Designing a minibinder against a DUF3813 domain-containing protein

The target was a DUF3813 domain-containing protein from Bacillaceae.

Target sequence: MPYHKDKQQAYQAAEQGYHHAIEVSKQLNASNSEYGVYYSHFMTENEKARQQIENALETASEHQHSQLKNYLNELEQLQNQFPKP

Starting binder sequence: NEEIRMLKNIARILISIIRTLLKLEKILMKRAKEYGDEEAAILADNVDEIISSLFQLHLMVKAKEDEAEAEAENQ

In silico complex, binder last:
Amino acid sequence: MPYHKDKQQAYQAAEQGYHHAIEVSKQLNASNSEYGVYYSHFMTENEKARQQIENALETASEHQHSQLKNYLNELEQLQNQFPKP
Amino acid sequence: NEEIRMLKNIARILISIIRTLLKLEKILMKRAKEYGDEEAAILADNVDEIISSLFQLHLMVKAKEDEAEAEAENQ
């Protein structure tokens, strides 16, 4: 089935991926004895969100482009809040 | 304390299941990306939904474990 490259769908997917990565990060607790498995899941979801944002940047308007760049910065800052296992 | 021991066992089982599902998800994602396998992508999304639910359950079990340990200390 062909992949849709509709601007609106790509932007919405990027926003959904960004927010999903945020929600997954709320489960992270460095004091958790199983922190490593939670961190692995978060890193996977963070990378998926980054890829969705980069895809949306290909067709983004000037305003959308600025917002998508902000999402990338926020994901990087979010990742930096959590120590590597 | 038998309750605390049971909760720790349940948490351990949940983590074992989660680790296996994370491996499965990565395999499906790799196939989806490398071969454009849409069915693998759909399966990966379904597996991720299950993983998310199991993480929530693990958090609930750990919260009950912490509560039980706190109650035991107050006796």
């Amino acid at each position: 089935m062909p992949y849709h490259k509709d601007k609106q769908q790509a932007y919405q997917a990027a926003e959904q991926g960004y927010h999903h990565a945020i929600e997954v990060s709320k489960q992270l607790n460095a004091s958790n004895s199983e922190y490593g498995v939670y961190y692995s899941h978060f890193m996977t979801e963070n990378e998926k969100a980054r890829q969705q944002i980069e895809n949306a940047l290909e067709t983004a308007s000037e305003h959308q482009h600025s917002q998508l760049k902000n999402y990338l910065n926020e994901l990087e800052q979010l990742q930096n809040q959590f120590p590597k296992p | 304390n038998e309750e605390i021991r049971m909760l720790k066992n349940i948490a351990r089982i949940l983590i074992s299941i989660i680790r296996t599902l994370l491996k499965l998800e990565k395999i499906l994602m790799k196939r989806a990306k490398e071969y454009g396998d849409e069915e693998a992508a759909i399966l990966a999304d379904n597996v991720d939904e299950i993983i998310s639910s199991l993480f929530q359950l693990h958090l609930m079990v750990k919260a009950k474990e912490d509560e039980a340990e706190a109650e035991a200390e107050n006796q």

All structures and binding effects described here were predicted by computation, and none was measured in an experiment.

The first design carried D48S, in helix 2 of the binder. The aspartate had hydrogen-bonded to target H41, but it also sat close to the negative charge of target E45. The modelled interaction got stronger, and this became the best design so far. The serine formed hydrogen bonds with target H20 and E45, while binder S52 picked up a hydrogen bond to target H41 and a backbone hydrogen bond with target Q27. The gain probably came from replacing a repulsion between carboxylates with a hydroxyl that E45 could accept as a partner.

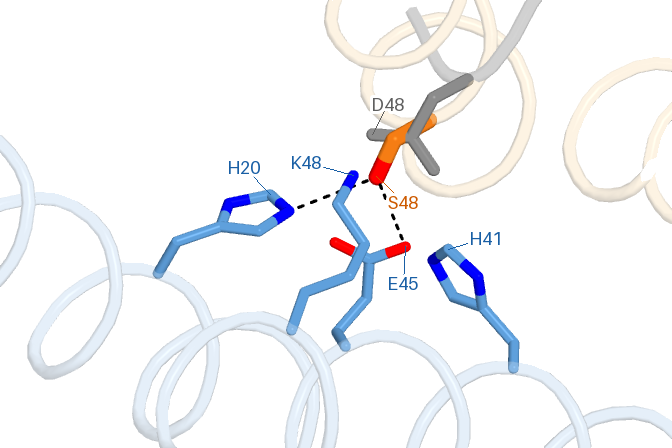
D48S with target H20, H41, E45 and K48, showing the old side chain in gray, the new one in orange and the target residues in blue. In every panel, a dashed line is a polar contact in that particular model; the description keeps to bonds found in a majority of the models.

On top of D48S came E25Q+S52D. In helix 1, binder E25 had formed a salt bridge with target K48 while lying near the like charge of E45, and in helix 2, S52 had bonded to target Q27 and H41. The design ranked higher, and both mutations were carried forward. Q25 rested against target T44 and hydrogen-bonded to E45, and D52 hydrogen-bonded to target H20 and H41, although binder S48 lost its bond to H20. Removing another acid from beside E45 may have helped, as may offering a carboxylate to the histidines, but this design could not separate the effects.

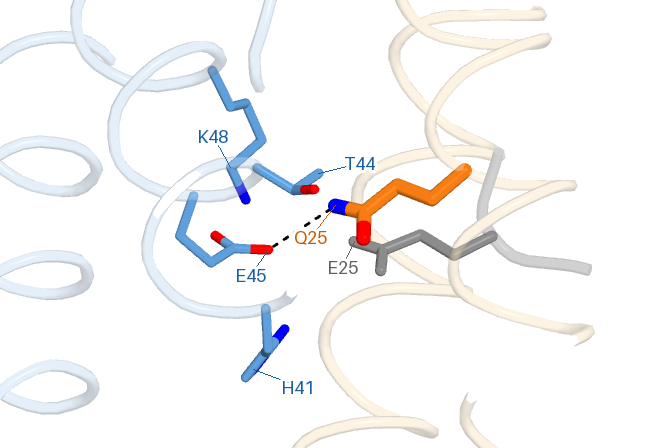
E25Q with target H41, T44, E45 and K48.

I27R+A44E changed a residue in each binder helix, neither of which had been in steady contact with the target. Predicted affinity was higher, so this became the best design so far. R27 still had no lasting contact, whereas E44 lay against target K48 and formed a salt bridge with it, despite coming close to the negative E45. That salt bridge was the most visible explanation, though the two mutations were not tested apart.

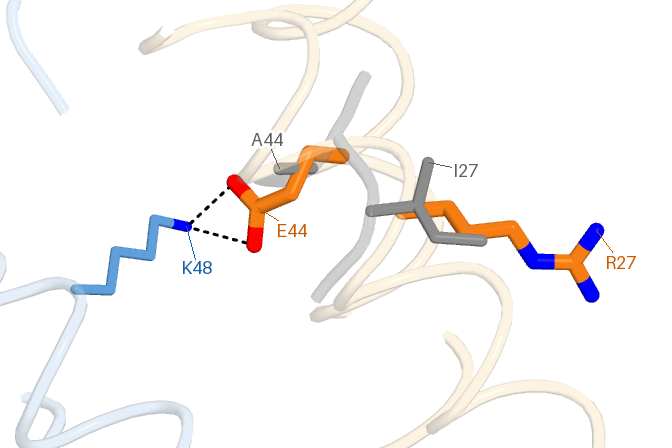
A44E and I27R with target K48.

Next came N9R+F55L. Binder N9, in helix 1, had no steady target contact, while F55, in helix 2, had packed against target V37, Y38 and H41. The design ranked about level with the best design so far and was not kept. R9 found no partner. L55 stayed against target Y38 and H41 and added a backbone hydrogen bond with Y38, while binder I15 and I18 took up contact with V37. The neighbouring side chains seemed to cover what the smaller leucine left exposed.

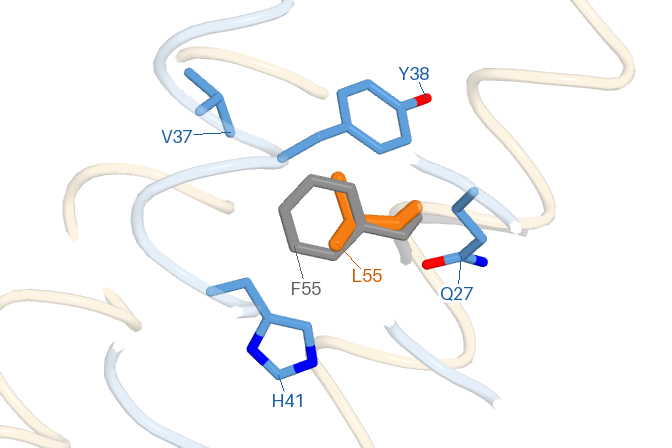
F55L with target Q27, V37, Y38 and H41.

M29Y+L59W introduced two large aromatic residues. In helix 1, M29 had leaned on target T44 and K48, and in helix 2, L59 had leaned on target Q27 and Y38. The modelled interaction got much weaker, and the pair was dropped. Y29 contacted target E47 and K48 but not T44, and W59 only grazed Y38. Binder Q25 also lost its packing against T44, and a salt bridge from binder D45 to K48 disappeared, although binder K33 gained one with E47. One or both rings were probably too bulky or rigid for places that had suited aliphatic side chains.

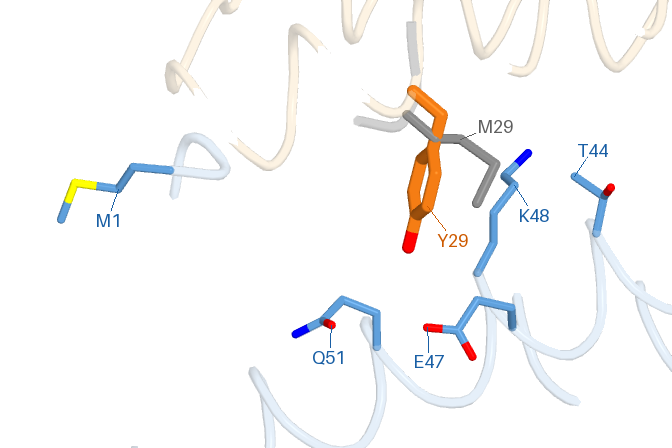
M29Y with target M1, T44, E47, K48 and Q51.

The single mutation D52N replaced the helix 2 aspartate that had hydrogen-bonded to target H20 and H41 and rested against H20. It was predicted to diminish binding, so D52 stayed. The asparagine preserved the hydrogen bonds but lost the packing against H20. Since these side chains are almost the same size, a likely explanation was that a carboxylate engaged the histidines more strongly than a neutral amide did.

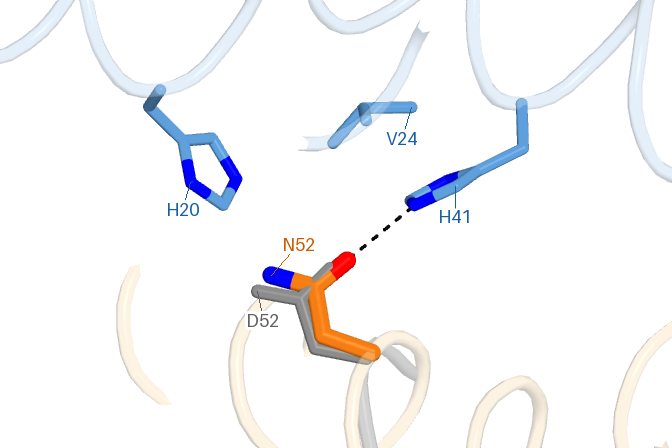
D52N with target H20, V24 and H41.

Both mutations in D45Q+D66A lay in binder helix 2, where D45 had formed a salt bridge with target K48 and D66 had no regular target partner. Predicted affinity was essentially unchanged, and neither was retained. Q45 only brushed K48, and A66 stayed out of the interface. The lost salt bridge seemed dispensable, perhaps because binder E44 still paired with the same lysine.

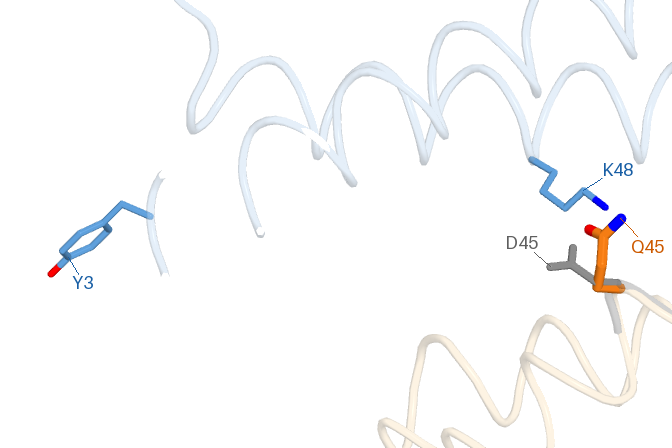
D45Q with target Y3 and K48.

L22I+F55Y altered two binder residues that had shared target H41: L22 in helix 1, and F55 in helix 2, which had also covered target V37 and Y38. This design ranked lower than the best design so far and was set aside. I22 touched target S40 and H41. Y55 lay against target Q27 and Y38, giving up V37 and H41, and binder H58 no longer packed against Y38. The added hydroxyl may have drawn the ring out of its former seat, but a cost from placing a beta-branched isoleucine in the helix could not be excluded.

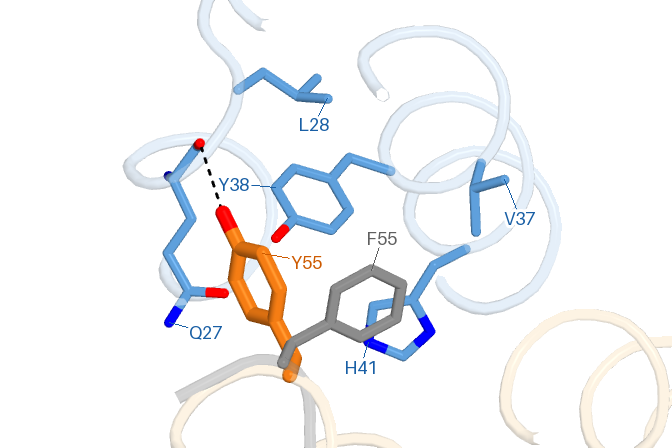
F55Y with target Q27, L28, V37, Y38 and H41.

L22M+D45Q replaced the binder leucine that had touched target H41, along with the aspartate that had paired with target K48. The modelled interaction was about as strong as before, and the best design so far stood. M22 kept H41 and reached target S40, while Q45 again made only glancing contact with K48. Elsewhere, binder F55 gained a backbone hydrogen bond with target Y38, and binder Q25 came away from target T44. The flexible methionine appeared to do much the same job as leucine.

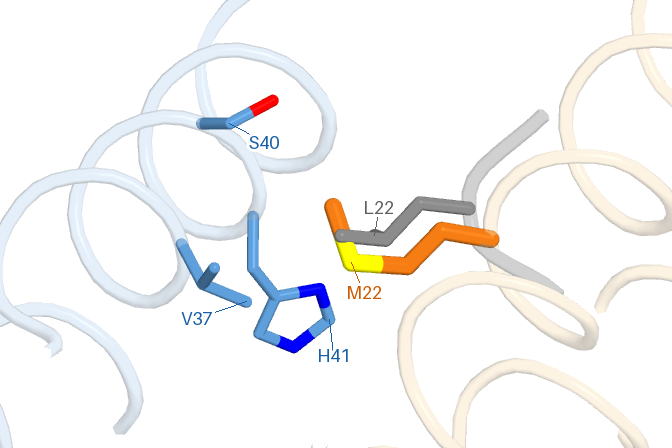
L22M with target V37, S40 and H41.

F55L was then tested alone, removing the binder ring that had lain across target V37, Y38 and H41. The ranking hardly moved, and F55 was retained. Leucine again contacted Y38 and H41 and made a backbone hydrogen bond with Y38. Binder I15 and I18 settled against V37, and binder K26 against target T44. This suggested that hydrophobic contact at position 55 did not have to come from an aromatic ring.

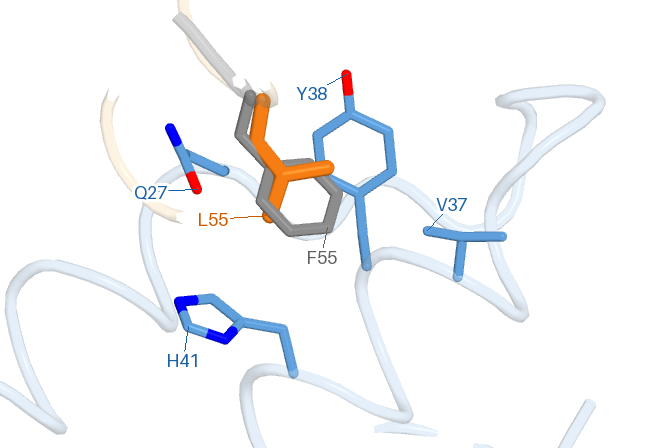
F55L beside target Q27, V37, Y38 and H41.

Binder D45Q was also tested by itself, taking away the charge that had paired with target K48. Predicted affinity stayed about the same, and the mutation was not adopted. The glutamine scarcely reached K48, and no other contacts changed. With no second mutation to mask a loss, this was more direct evidence that the salt bridge added little while binder E44 was present.

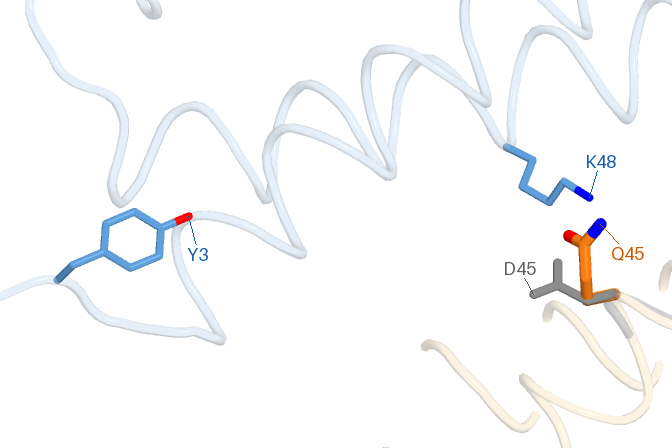
D45Q beside target Y3 and K48.

I18W+I51T enlarged a side chain in helix 1 and made one in helix 2 smaller and more polar. Binder I18 had only skimmed target V37, whereas I51 had packed against target H41. The design ranked alongside the best design so far and did not replace it. W18 spread over target V37, Y38 and H41 and hydrogen-bonded to H41, while T51 had only faint contact with H41 and E45. Binder L22 and K26 gained contacts around target S40 and T44, but binder M29 lost T44 and binder F55 lost V37. The gains and losses may have cancelled.

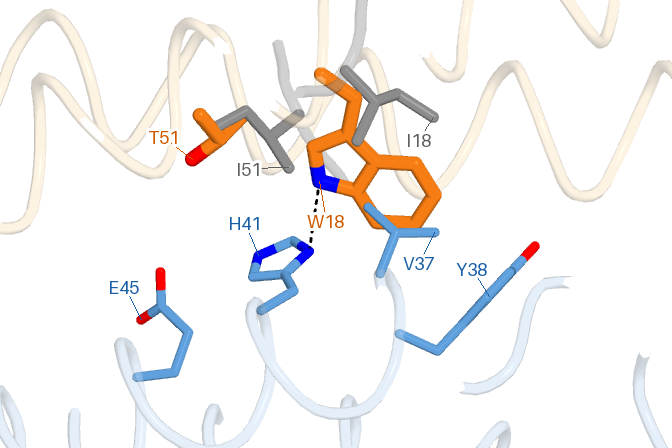
I18W and I51T with target V37, Y38, H41 and E45.

In R19N+L59M, the helix 1 arginine had formed a salt bridge with target E34, and the helix 2 leucine had rested on target Q27 and Y38. The pair was predicted to leave binding about unchanged and was not carried forward. N19 lost the salt bridge and lightly touched target V37, while M59 reproduced the leucine's contacts. Methionine seemed an adequate substitute, and the charge pair with the target's loop probably contributed little.

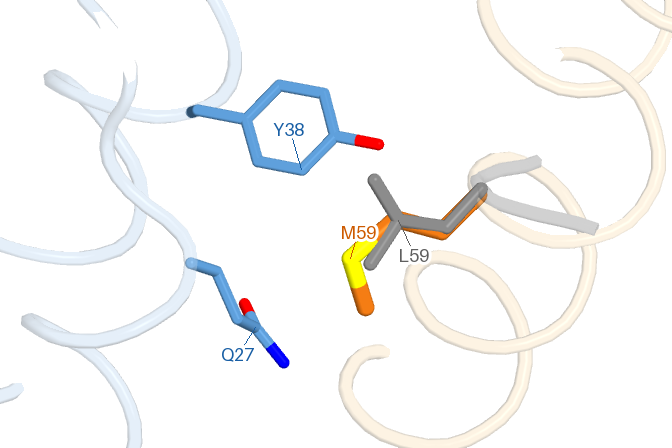
L59M with target Q27 and Y38.

I18Y+D52Y placed a tyrosine in each binder helix. I18 had been in marginal contact with target V37, and D52 had hydrogen-bonded to target H20 and H41. The modelled interaction held roughly steady, and the best design so far remained in place. Y18 covered target V37, Y38 and H41 and hydrogen-bonded to H41, while Y52 exchanged the aspartate's hydrogen bonds for packing against target H20 and V24. Binder Q25 moved its hydrogen bond from target E45 to T44, and binder K26 engaged target S40 and T44. The charge at position 52 was therefore not indispensable, possibly because aromatic packing and a new partner for H41 made up for it.

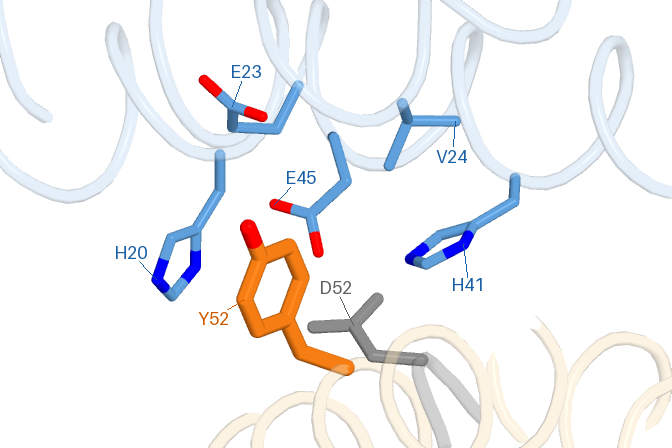
D52Y with target H20, E23, V24, H41 and E45.

L22Q+M60E made two hydrophobic binder positions polar. L22, in helix 1, had lain against target H41, and M60, in helix 2, had no persistent target contact. Predicted affinity was similar to that of the best design so far, and neither mutation was kept. Q22 hydrogen-bonded to the backbone of target V37, and E60 remained unengaged. The salt bridge from binder R19 to target E34 was lost, as was the packing of binder Q25 against target T44. The new hydrogen bond may have offset these losses, or the lost contacts may have mattered little.

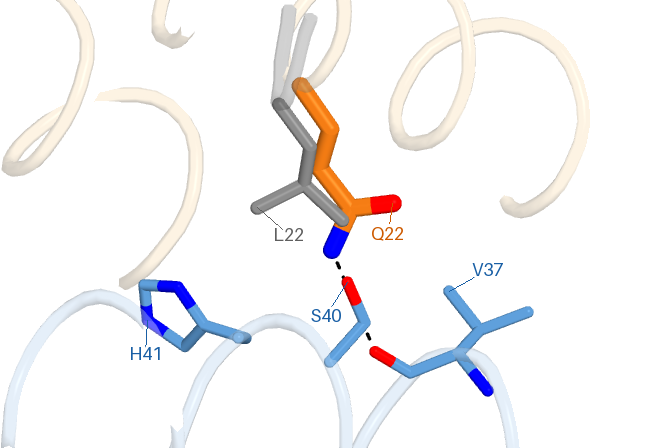
L22Q with target V37, S40 and H41.

I18L+D52N changed the binder isoleucine that had grazed target V37 and the aspartate that had engaged target H20 and H41. The design ranked lower and was discarded. L18 made no more contact than isoleucine had, and N52 again kept the hydrogen bonds without packing against H20. Binder I15 gained contact with V37, and binder D45 lost its salt bridge to target K48. Because D52N alone had also lowered predicted affinity, it was the likelier cause.

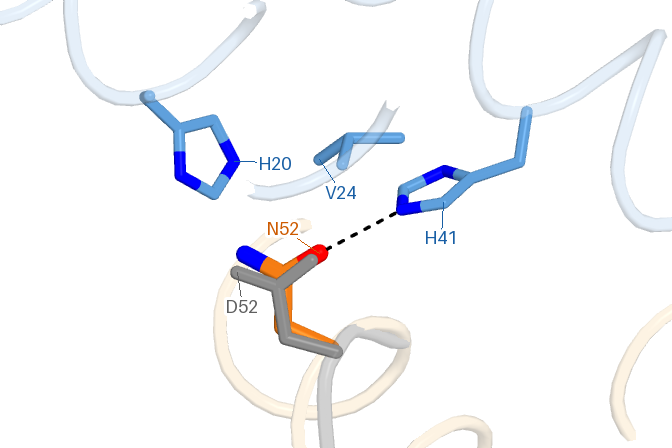
D52N beside target H20, V24 and H41.

The best design overall was E25Q+I27R+A44E+D48S+S52D. It ranked far higher than the starting binder, and its interface was predicted with confidence.

Final binder sequence: NEEIRMLKNIARILISIIRTLLKLQKRLMKRAKEYGDEEAAILEDNVSEIIDSLFQLHLMVKAKEDEAEAEAENQ

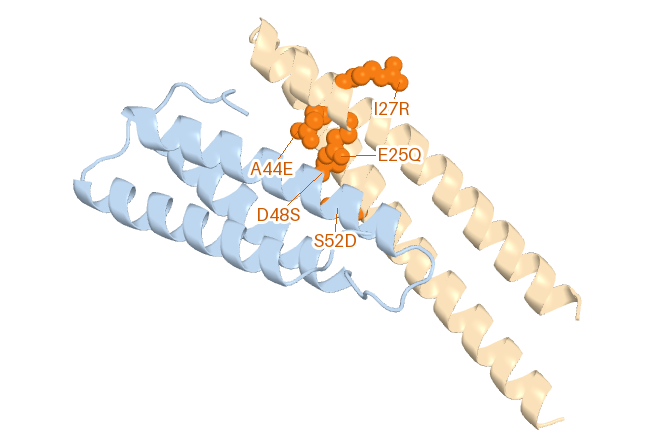
The whole final complex, with the target in pale blue, the binder in pale orange and the side chains that differ from the start as orange spheres.

Taken together, the predictions favored a binder that met target E45 with neutral hydrogen-bonding side chains, S48 and Q25, and offered target K48 an acid, E44. Of these, only S48 was shown to help on its own. At target H20 and H41 they favored aspartate over asparagine at binder position 52, although tyrosine was tolerated there together with Y18.

Around target Q27, V37, Y38 and H41, the favored design used hydrophobic packing from binder L22, I51, F55 and L59, with H58 hydrogen-bonding to Y38, while binder M29 covered target T44 and K48. Leucine served about as well at position 55, as did methionine or glutamine at 22 and methionine at 59 in paired designs. The salt bridges from binder R19 and D45 appeared optional, and designs with a large ring at position 18 added contacts without a net predicted gain. The predictions argued against an acid at binder position 48, asparagine at 52, the pair L22I+F55Y and, most strongly, the bulky aromatic pair M29Y+L59W.